Substitutions in a minibinder against a TlpA family reductase

The target was a TlpA family protein disulfide reductase from a Planctomycetota bacterium.

Target sequence: MRHLAFTLLTAVLSTGALTAASEPTVGAPAPEFGGTQFFNLPAGTTTVTIASERGRVVLLDFWATWCGPCVASVPHVIGLYKKFHDQGLDVIGHTDGSSTDVAGFIKAKGIPYVISVGPDIGDAYGVTGIPHVFLIGPDGKIAWQGHPAELEESTVAELVKKVKKPH

Starting binder: MREEDRAFARRLRRRVDPSLQVGDTVTVDGRTFRVTLRRDTPEEDGTFFFFRSGDHRGMVYIVRRDDDDYDYYYYYYRRR

Modelled complex:
Amino acid sequence: MRHLAFTLLTAVLSTGALTAASEPTVGAPAPEFGGTQFFNLPAGTTTVTIASERGRVVLLDFWATWCGPCVASVPHVIGLYKKFHDQGLDVIGHTDGSSTDVAGFIKAKGIPYVISVGPDIGDAYGVTGIPHVFLIGPDGKIAWQGHPAELEESTVAELVKKVKKPH
Amino acid sequence: MREEDRAFARRLRRRVDPSLQVGDTVTVDGRTFRVTLRRDTPEEDGTFFFFRSGDHRGMVYIVRRDDDDYDYYYYYYRRR
Repeated sequence: MRHLAFTLLTAVLSTGALTAASEPTVGAPAPEFGGTQFFNLPAGTTTVTIASERGRVVLLDFWATWCGPCVASVPHVIGLYKKFHDQGLDVIGHTDGSSTDVAGFIKAKGIPYVISVGPDIGDAYGVTGIPHVFLIGPDGKIAWQGHPAELEESTVAELVKKVKKPH
Repeated sequence: MREEDRAFARRLRRRVDPSLQVGDTVTVDGRTFRVTLRRDTPEEDGTFFFFRSGDHRGMVYIVRRDDDDYDYYYYYYRRR
């Protein structure tokens, strides 16, 4: 029985880490998440960044294949994607190298949205436990954050109203 | 999570009954927590429970493995 993904992470020793360890507040610019490998990219694209998503709502989901609650949340996140993608929502599931066989996992779960793999799971966002989601408005600012199971459709619905070119 | 927070989360987890509904309360160490969200995950035969008492927050995820066997994932933290 596994408890928390980040039980080892309580030592704050580096001089700058105290100020950088804070989660960004609602209203703050969303940091880049640092994806280096991607799955399910739109045709004609090679990368996705917070900057490249300007004008759309982004659901950024920090997860891993070994995280039971992360996996349990995937159907809910797929549901949000399918409902709101045509209204201007992009979903990015960001993980790191601790996730094994990401391609196989995407296929097994039928994940339709972008999956990003990078060197860490949300260090710039101050993530200390997964799953954790940030909802980022078309202006690139964080509008909501929490556990994906806590994210209601109405919260996403209100934010996508701000999208001018939903596609 | 700090060790004291982990110990508290274990005590919260012991008060969670799969039949809890939104609005129900549990009391741990004299602090009353209310269930703020219940979300079922049928594909895993599991249920998320979220709890709040002021700025204290908890999550318990229960997955039924067998008739009498459950896996529990739990987390406790303070916001603000």

Every structure and binding effect described here was predicted by computer, not measured.

The first candidate combined p.Met59Leu and p.Arg79His. On the binder, Met59 grazed the target's His147 from a strand, while Arg79, in the tail, brushed target Glu23, His132 and Gln145. Basically, the pair pushed predicted binding downward, and the starting design remained the reference, the best so far. The model could not place the candidate reliably. Both new side chains had less reach, but such faint original contacts explained little.

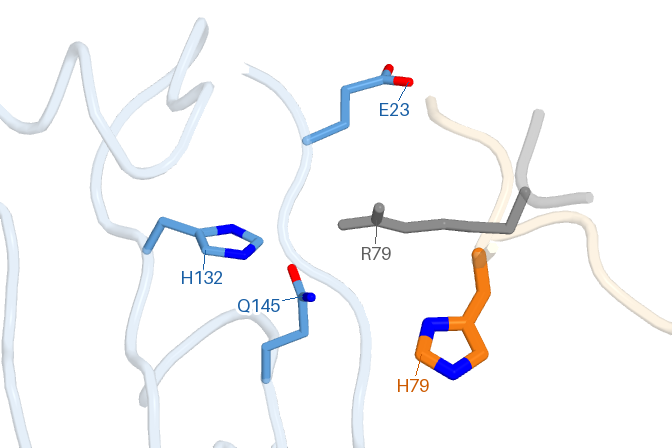
Binder p.Arg79His near target Glu23, His132 and Gln145, with the old side chain gray, the new one orange and target residues blue. Dashes in these pictures mark polar contacts in a single prediction; a bond that most other predictions lack is treated as absent in the text.

Next came p.Phe50Lys with p.Arg79Trp. The binder's Phe50, on a strand, lay against target His147, Ala149 and Glu150, and Arg79 sat at the fringe. I'd call this pair a loser for predicted binding. No dependable pose emerged. Replacing a flat, nonpolar ring with a flexible, charged chain may have cost a useful contact, though the bulky tryptophan could also have interfered.

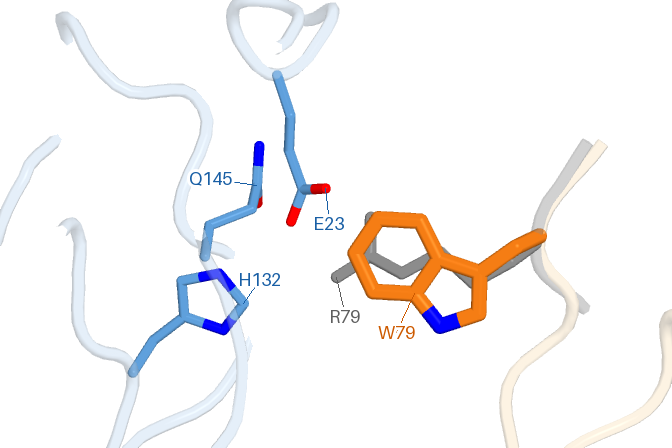
Binder p.Arg79Trp, overlaid on the reference pose, near target Glu23, His132 and Gln145.

In p.Glu43Val with p.Tyr74Leu, the binder's loop residue Glu43 had rested on target Pro75, whereas Tyr74 had no lasting target contact. Against the reference, this variant lost on predicted affinity. Its placement was uncertain. Branched valine might have suited the loop poorly, or Tyr74 might have been supporting the binder's own sheet.

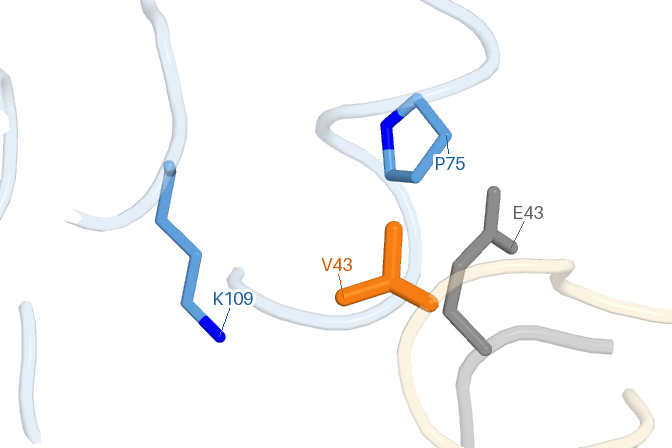
Binder p.Glu43Val beside target Pro75 and Lys109.

Another candidate paired p.Glu44Tyr with p.Tyr75Arg. The binder's Glu44 touched target Ala72 from the same loop, and Tyr75, on the last strand, skimmed target Thr128. As for binding, this candidate was predicted to hold the target far more tightly, and it became the reference. Tyr44 spread across target Val71, Ala72 and Pro75 and hydrogen-bonded to Lys109 and the Val71 backbone, while the binder's Arg75 settled against target Gly129. Tyrosine plausibly suited this helical patch by covering nonpolar surface while offering a polar tip, although the two substitutions shared the credit.

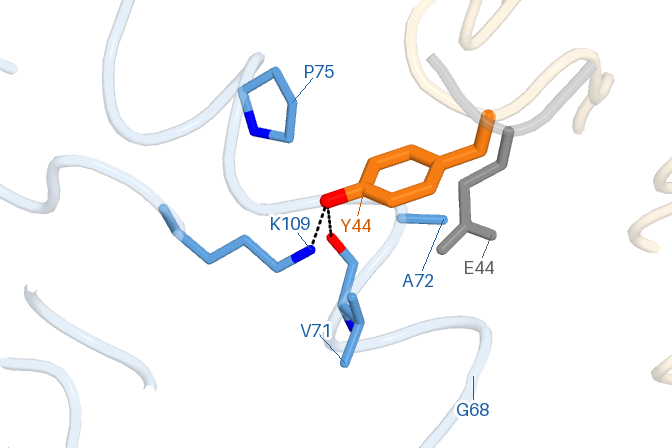
Binder p.Glu44Tyr among target Gly68, Val71, Ala72, Pro75 and Lys109.

Then p.Thr41Ser and p.Arg75Ser shortened two binder residues: Thr41, which met target Ala72, and the new Arg75, next to target Gly129. With both applied, contact with the target was expected to weaken sharply, and they were dropped. The binding position became unclear. Serine lacked both threonine's methyl group and arginine's reach, so either contact may have gone.

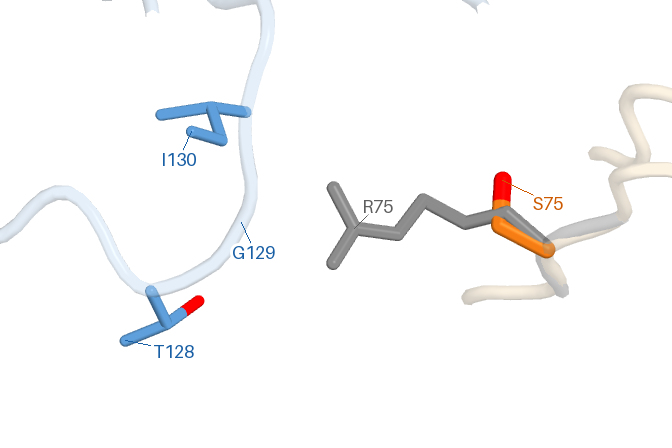
Binder p.Arg75Ser, overlaid on the reference pose, near target Thr128, Gly129 and Ile130.

The following candidate carried p.Glu43Ala and p.Tyr73Gln. Binder Glu43 still touched target Pro75, and the ring of binder Tyr73 covered target Gly68 and Pro69. The computed call: much worse. No trustworthy complex formed in the model. Aromatic rings often stack well on proline, which glutamine would do poorly, and alanine may also have left a gap in the loop contact.

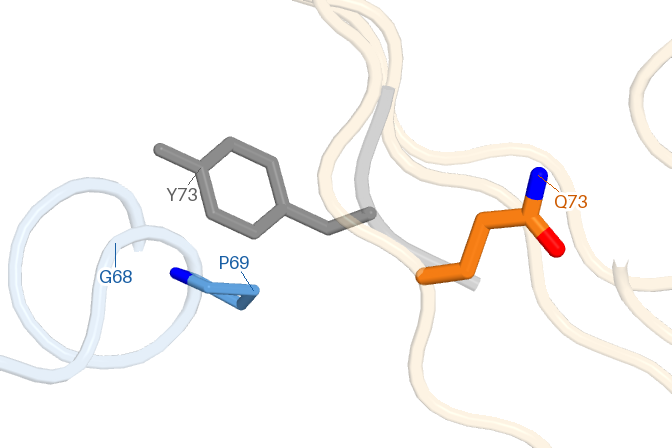
Binder p.Tyr73Gln, overlaid on the reference pose, by target Gly68 and Pro69.

With p.Arg39Thr and p.Phe48Trp, two well-connected strand positions changed. Binder Arg39 lay against target His76 and Ala149, hydrogen-bonded to the Ala149 backbone and formed a salt bridge with Glu152. Binder Phe48 nestled among target Pro69, Ala72, His147 and Ala149. Basically, these substitutions drove predicted binding steeply downward. The pose was unresolved. Threonine could not supply arginine's charge or length, and tryptophan may have been too large for the space.

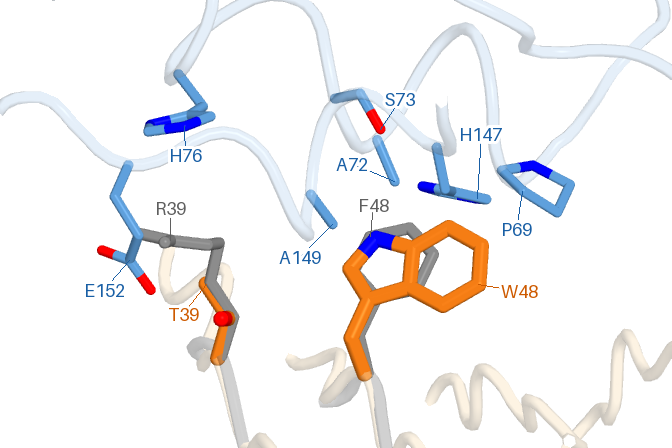
Binder p.Phe48Trp and p.Arg39Thr, overlaid on the reference pose, with target Pro69, Ala72, Ser73, His76, His147, Ala149 and Glu152.

The pair p.Met1Gln and p.Ala7Glu altered the binder's N-terminus and first helix, where neither old residue had a steady target contact. I'd call it a winner for predicted binding, and it became the reference. The new residues also stayed clear of the target, although binder Met59 now leaned on target Pro69. An indirect effect on the fold was possible, but the contacts did not reveal a cause.

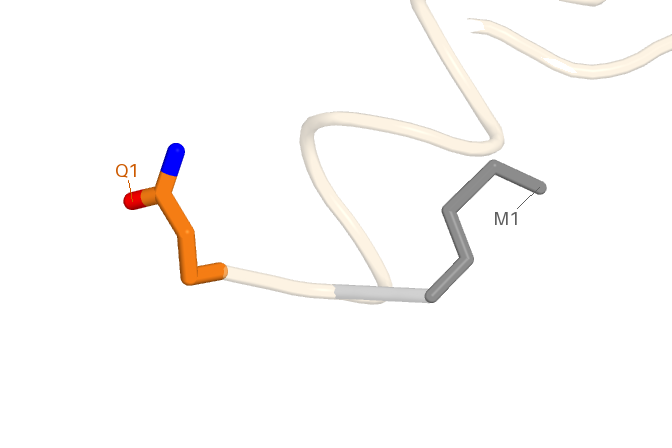
Binder p.Met1Gln, with the old binder overlaid on the new pose and no target residue near enough to draw.

Next were p.Pro18Leu and p.Glu43Pro, both in binder loops. Pro18 made no regular target contact, and Glu43 rested on target Pro75. Against the reference, this variant won on predicted affinity and took its place. Leu18 stayed off the target, Pro43 kept the Pro75 contact, and binder Arg39 gained a hydrogen bond to target His76. Since valine and alanine at 43 had appeared in losing pairs, proline's stiffening of the loop seemed a likelier explanation than simply removing charge. Leu18 could also have contributed.

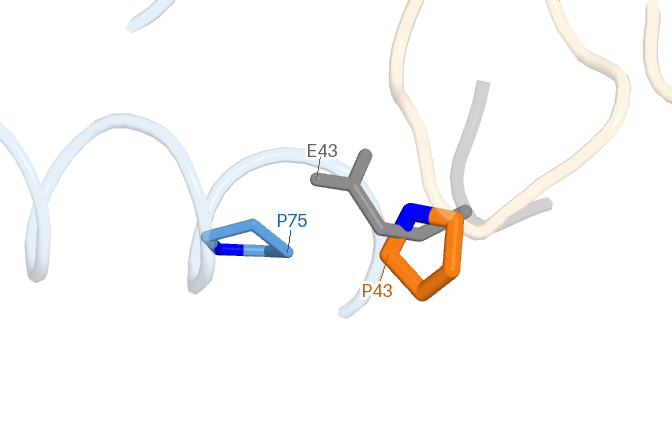
Binder p.Glu43Pro against target Pro75.

A further candidate joined p.Tyr44Val to p.Tyr73Phe. Binder Tyr44 covered target Val71, Ala72 and Pro75 and hydrogen-bonded to Lys109, while binder Tyr73 lay over target Gly68 and Pro69. On binding, the prediction was a far looser hold, so the reference stood. The model settled on no clear arrangement. Valine gave up both a ring and a hydroxyl, making it the stronger suspect, as phenylalanine gave up only the hydroxyl.

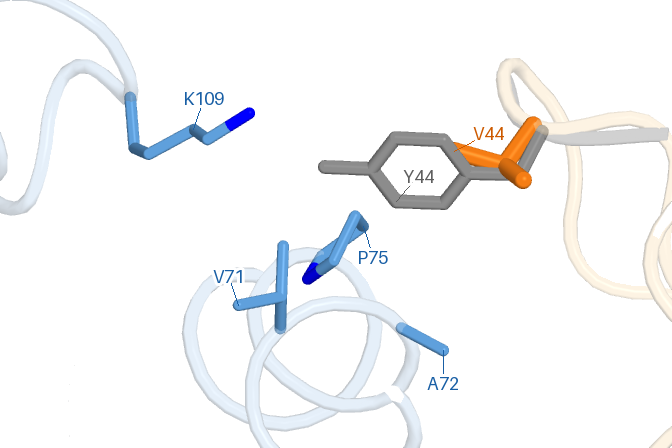
Binder p.Tyr44Val, overlaid on the reference pose, near target Val71, Ala72, Pro75 and Lys109.

Then p.Tyr44Gln and p.Phe50Leu replaced the binder rings facing the target's Val71 to Pro75 stretch and its His147, Ala149 and Glu150 patch, respectively. When these were applied, modelled contact with the target weakened greatly. The candidate could not be placed with confidence. Glutamine could still hydrogen-bond and leucine was still nonpolar, which suggested that a broad, flat shape mattered in at least one spot.

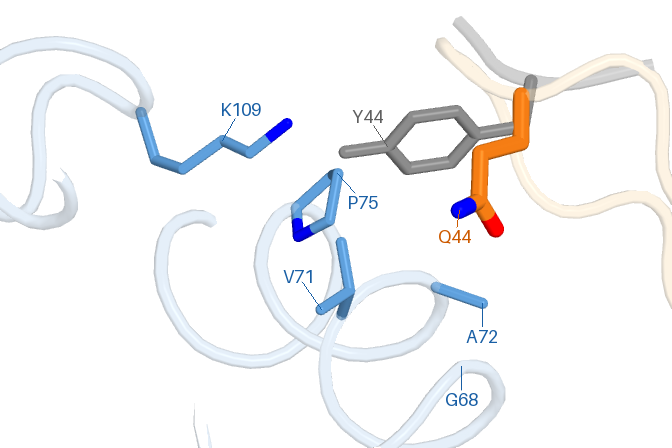
Binder p.Tyr44Gln, overlaid on the reference pose, near target Gly68, Val71, Ala72, Pro75 and Lys109.

The substitutions p.Phe48Tyr and p.Phe50Tyr each added a hydroxyl to a binder ring. Both phenylalanines touched target His147 and Ala149, with Phe48 also reaching Pro69 and Ala72, and Phe50 reaching Glu150. The predicted verdict: far worse. No reliable pose was found. A hydroxyl in a snug interface needs room and a hydrogen-bond partner, and one or both may have lacked them.

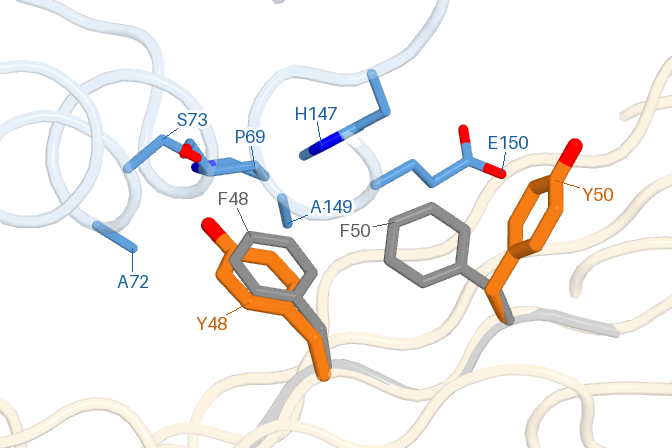
Binder p.Phe48Tyr and p.Phe50Tyr, overlaid on the reference pose, with target Pro69, Ala72, Ser73, His147, Ala149 and Glu150.

Another candidate combined p.Arg75Lys and p.Arg79Asn. Binder Arg75 lay against target Gly129, and Arg79 now skirted target Gln145, Gly146, His147 and Glu150. Basically, the pair nudged nothing in its favor: predicted binding fell, and the reference stayed. Neither new residue held a steady contact, and the binder shifted. Its Arg57 gained a salt bridge with target Glu150, but its Arg39 lost the hydrogen bond to target His76. Lysine preserved the charge at 75, so arginine's flat end group may have been what suited the exposed backbone at glycine.

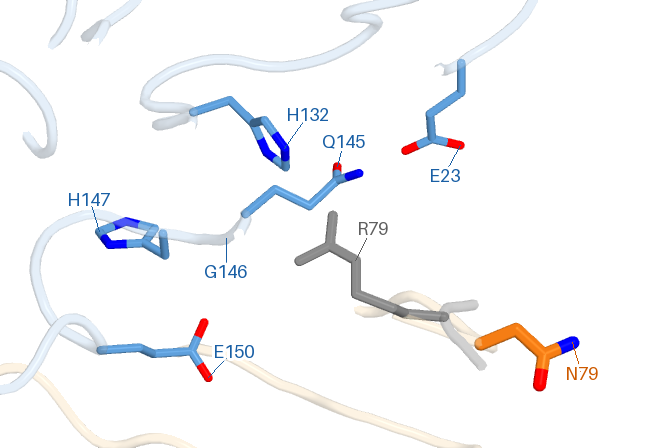
Binder p.Arg79Asn near target Glu23, His132, Gln145, Gly146, His147 and Glu150.

Next, p.Tyr44Glu restored the binder's original glutamate, alongside p.Phe48Tyr. Tyr44 had spanned target Val71, Ala72, Pro75 and Lys109, and Phe48 had sat between target Pro69 and Ala149. I'd call this combination a heavy loser for predicted binding. Its pose was indeterminate. Glutamate could in principle have paired with target Lys109, but that apparently did not offset the missing ring, the added hydroxyl at 48, or both.

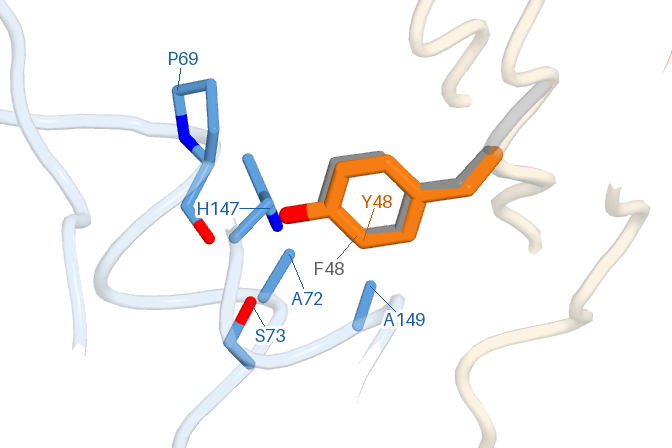
Binder p.Phe48Tyr, overlaid on the reference pose, among target Pro69, Ala72, Ser73, His147 and Ala149.

The pair p.Phe48Leu and p.Arg79Leu changed the binder's central ring, by target Pro69, Ala72, His147 and Ala149, and the tail residue grazing target Gln145. Against the reference, the variant lost badly on predicted affinity. The model offered no firm placement. Leucine may have underfilled a site where larger rings had also fared poorly, although every replacement of Arg79 had likewise come in a losing pair.

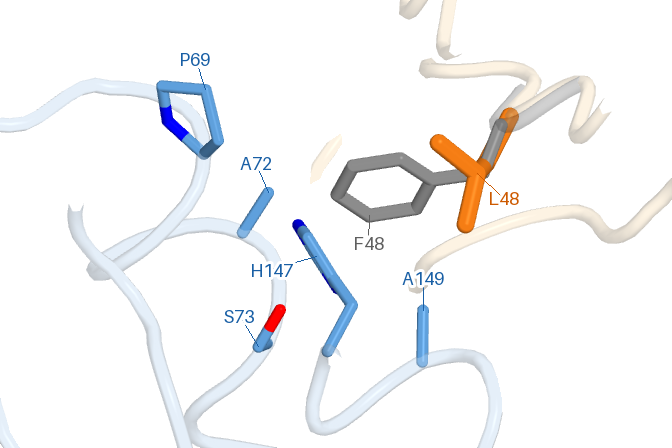
Binder p.Phe48Leu, overlaid on the reference pose, among target Pro69, Ala72, Ser73, His147 and Ala149.

Then p.Phe48Tyr appeared with p.Tyr73Glu. Both old binder rings touched target Pro69, Phe48 from the middle of the interface and Tyr73 from beside target Gly68. As for binding, the computed grip was much looser. The complex was again poorly defined. Glutamate probably made a poor cover for glycine and proline, and suspicion of tyrosine at 48 grew, though it was never tested alone.

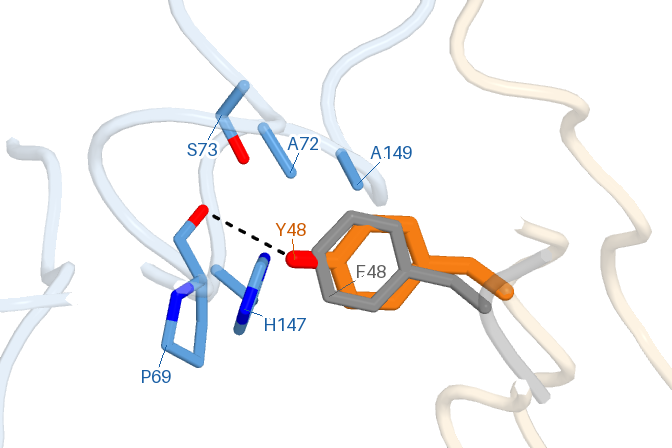
Binder p.Phe48Tyr with target Pro69, Ala72, Ser73, His147 and Ala149.

Two starting residues returned with p.Pro43Glu and p.Arg75Tyr. Binder Pro43 had met target Pro75, and binder Arg75 had met target Gly129. With these applied, contact with the target was expected to weaken substantially. The binder moved: Glu43 still touched target Pro75, but Tyr75 lay against target His147 instead of Gly129, and Arg39 lost its hydrogen bond to target His76. This fitted the idea that Pro43, Arg75 or both helped set the binder's orientation.

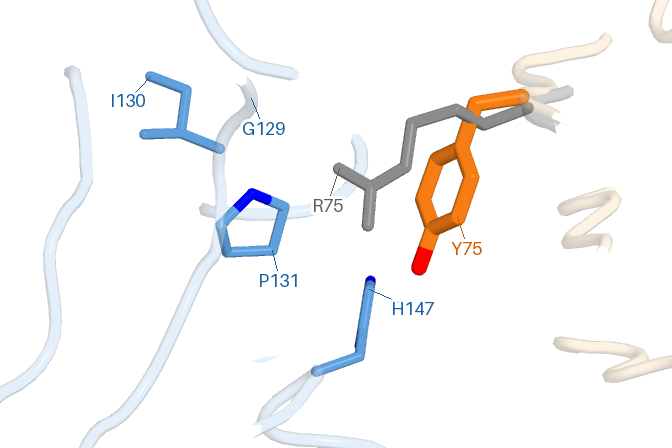
Binder p.Arg75Tyr near target Gly129, Ile130, Pro131 and His147.

In p.Leu37Val with p.Phe50Asn, both old binder residues pressed on target Glu150 from neighboring strands, and Phe50 also met target His147 and Ala149. The computed call: much worse, leaving the reference unchanged. No convincing pose remained. Valine was shorter and asparagine small and polar, so the pair probably stripped nonpolar cover from this patch.

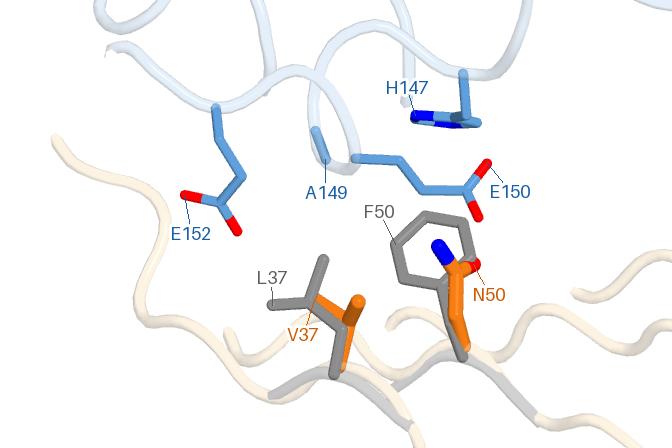
Binder p.Phe50Asn and p.Leu37Val, overlaid on the reference pose, with target His147, Ala149, Glu150 and Glu152.

The best design overall carried p.Met1Gln, p.Ala7Glu, p.Pro18Leu, p.Glu43Pro, p.Glu44Tyr and p.Tyr75Arg. It was predicted to bind far better than the start, with a confidently modelled interface.

Final binder: QREEDREFARRLRRRVDLSLQVGDTVTVDGRTFRVTLRRDTPPYDGTFFFFRSGDHRGMVYIVRRDDDDYDYYYRYYRRR

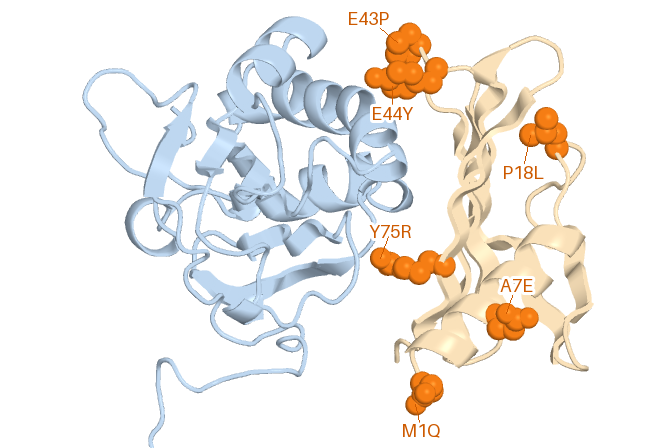
The final complex, with the target pale blue, the binder pale orange and side chains that differ from the start as orange spheres.

Because substitutions always came in pairs, the preferences at individual positions remained inferences. The predictions favored an aromatic center on the binder: phenylalanine at 48 and 50 over the target's Pro69, Ala72, His147 and Ala149, and tyrosine at 73 over its Gly68 and Pro69. Binder Thr41 and Tyr61 added contact with target Ala72, and binder Leu37 with target Glu150. In the binder's loop, the predictions favored proline at 43 against target Pro75, and tyrosine at 44 to cover the target helix and hydrogen-bond to its Lys109.

Around that center, the favored binder had arginine at 39 for target His76, Glu152 and the Ala149 backbone, arginine at 75 for target Gly129, and its original Arg79. The predictions argued against swapping the interface rings for smaller or charged side chains, enlarging Phe48 or Phe50 even by a hydroxyl, and assuming that lysine could stand in for arginine.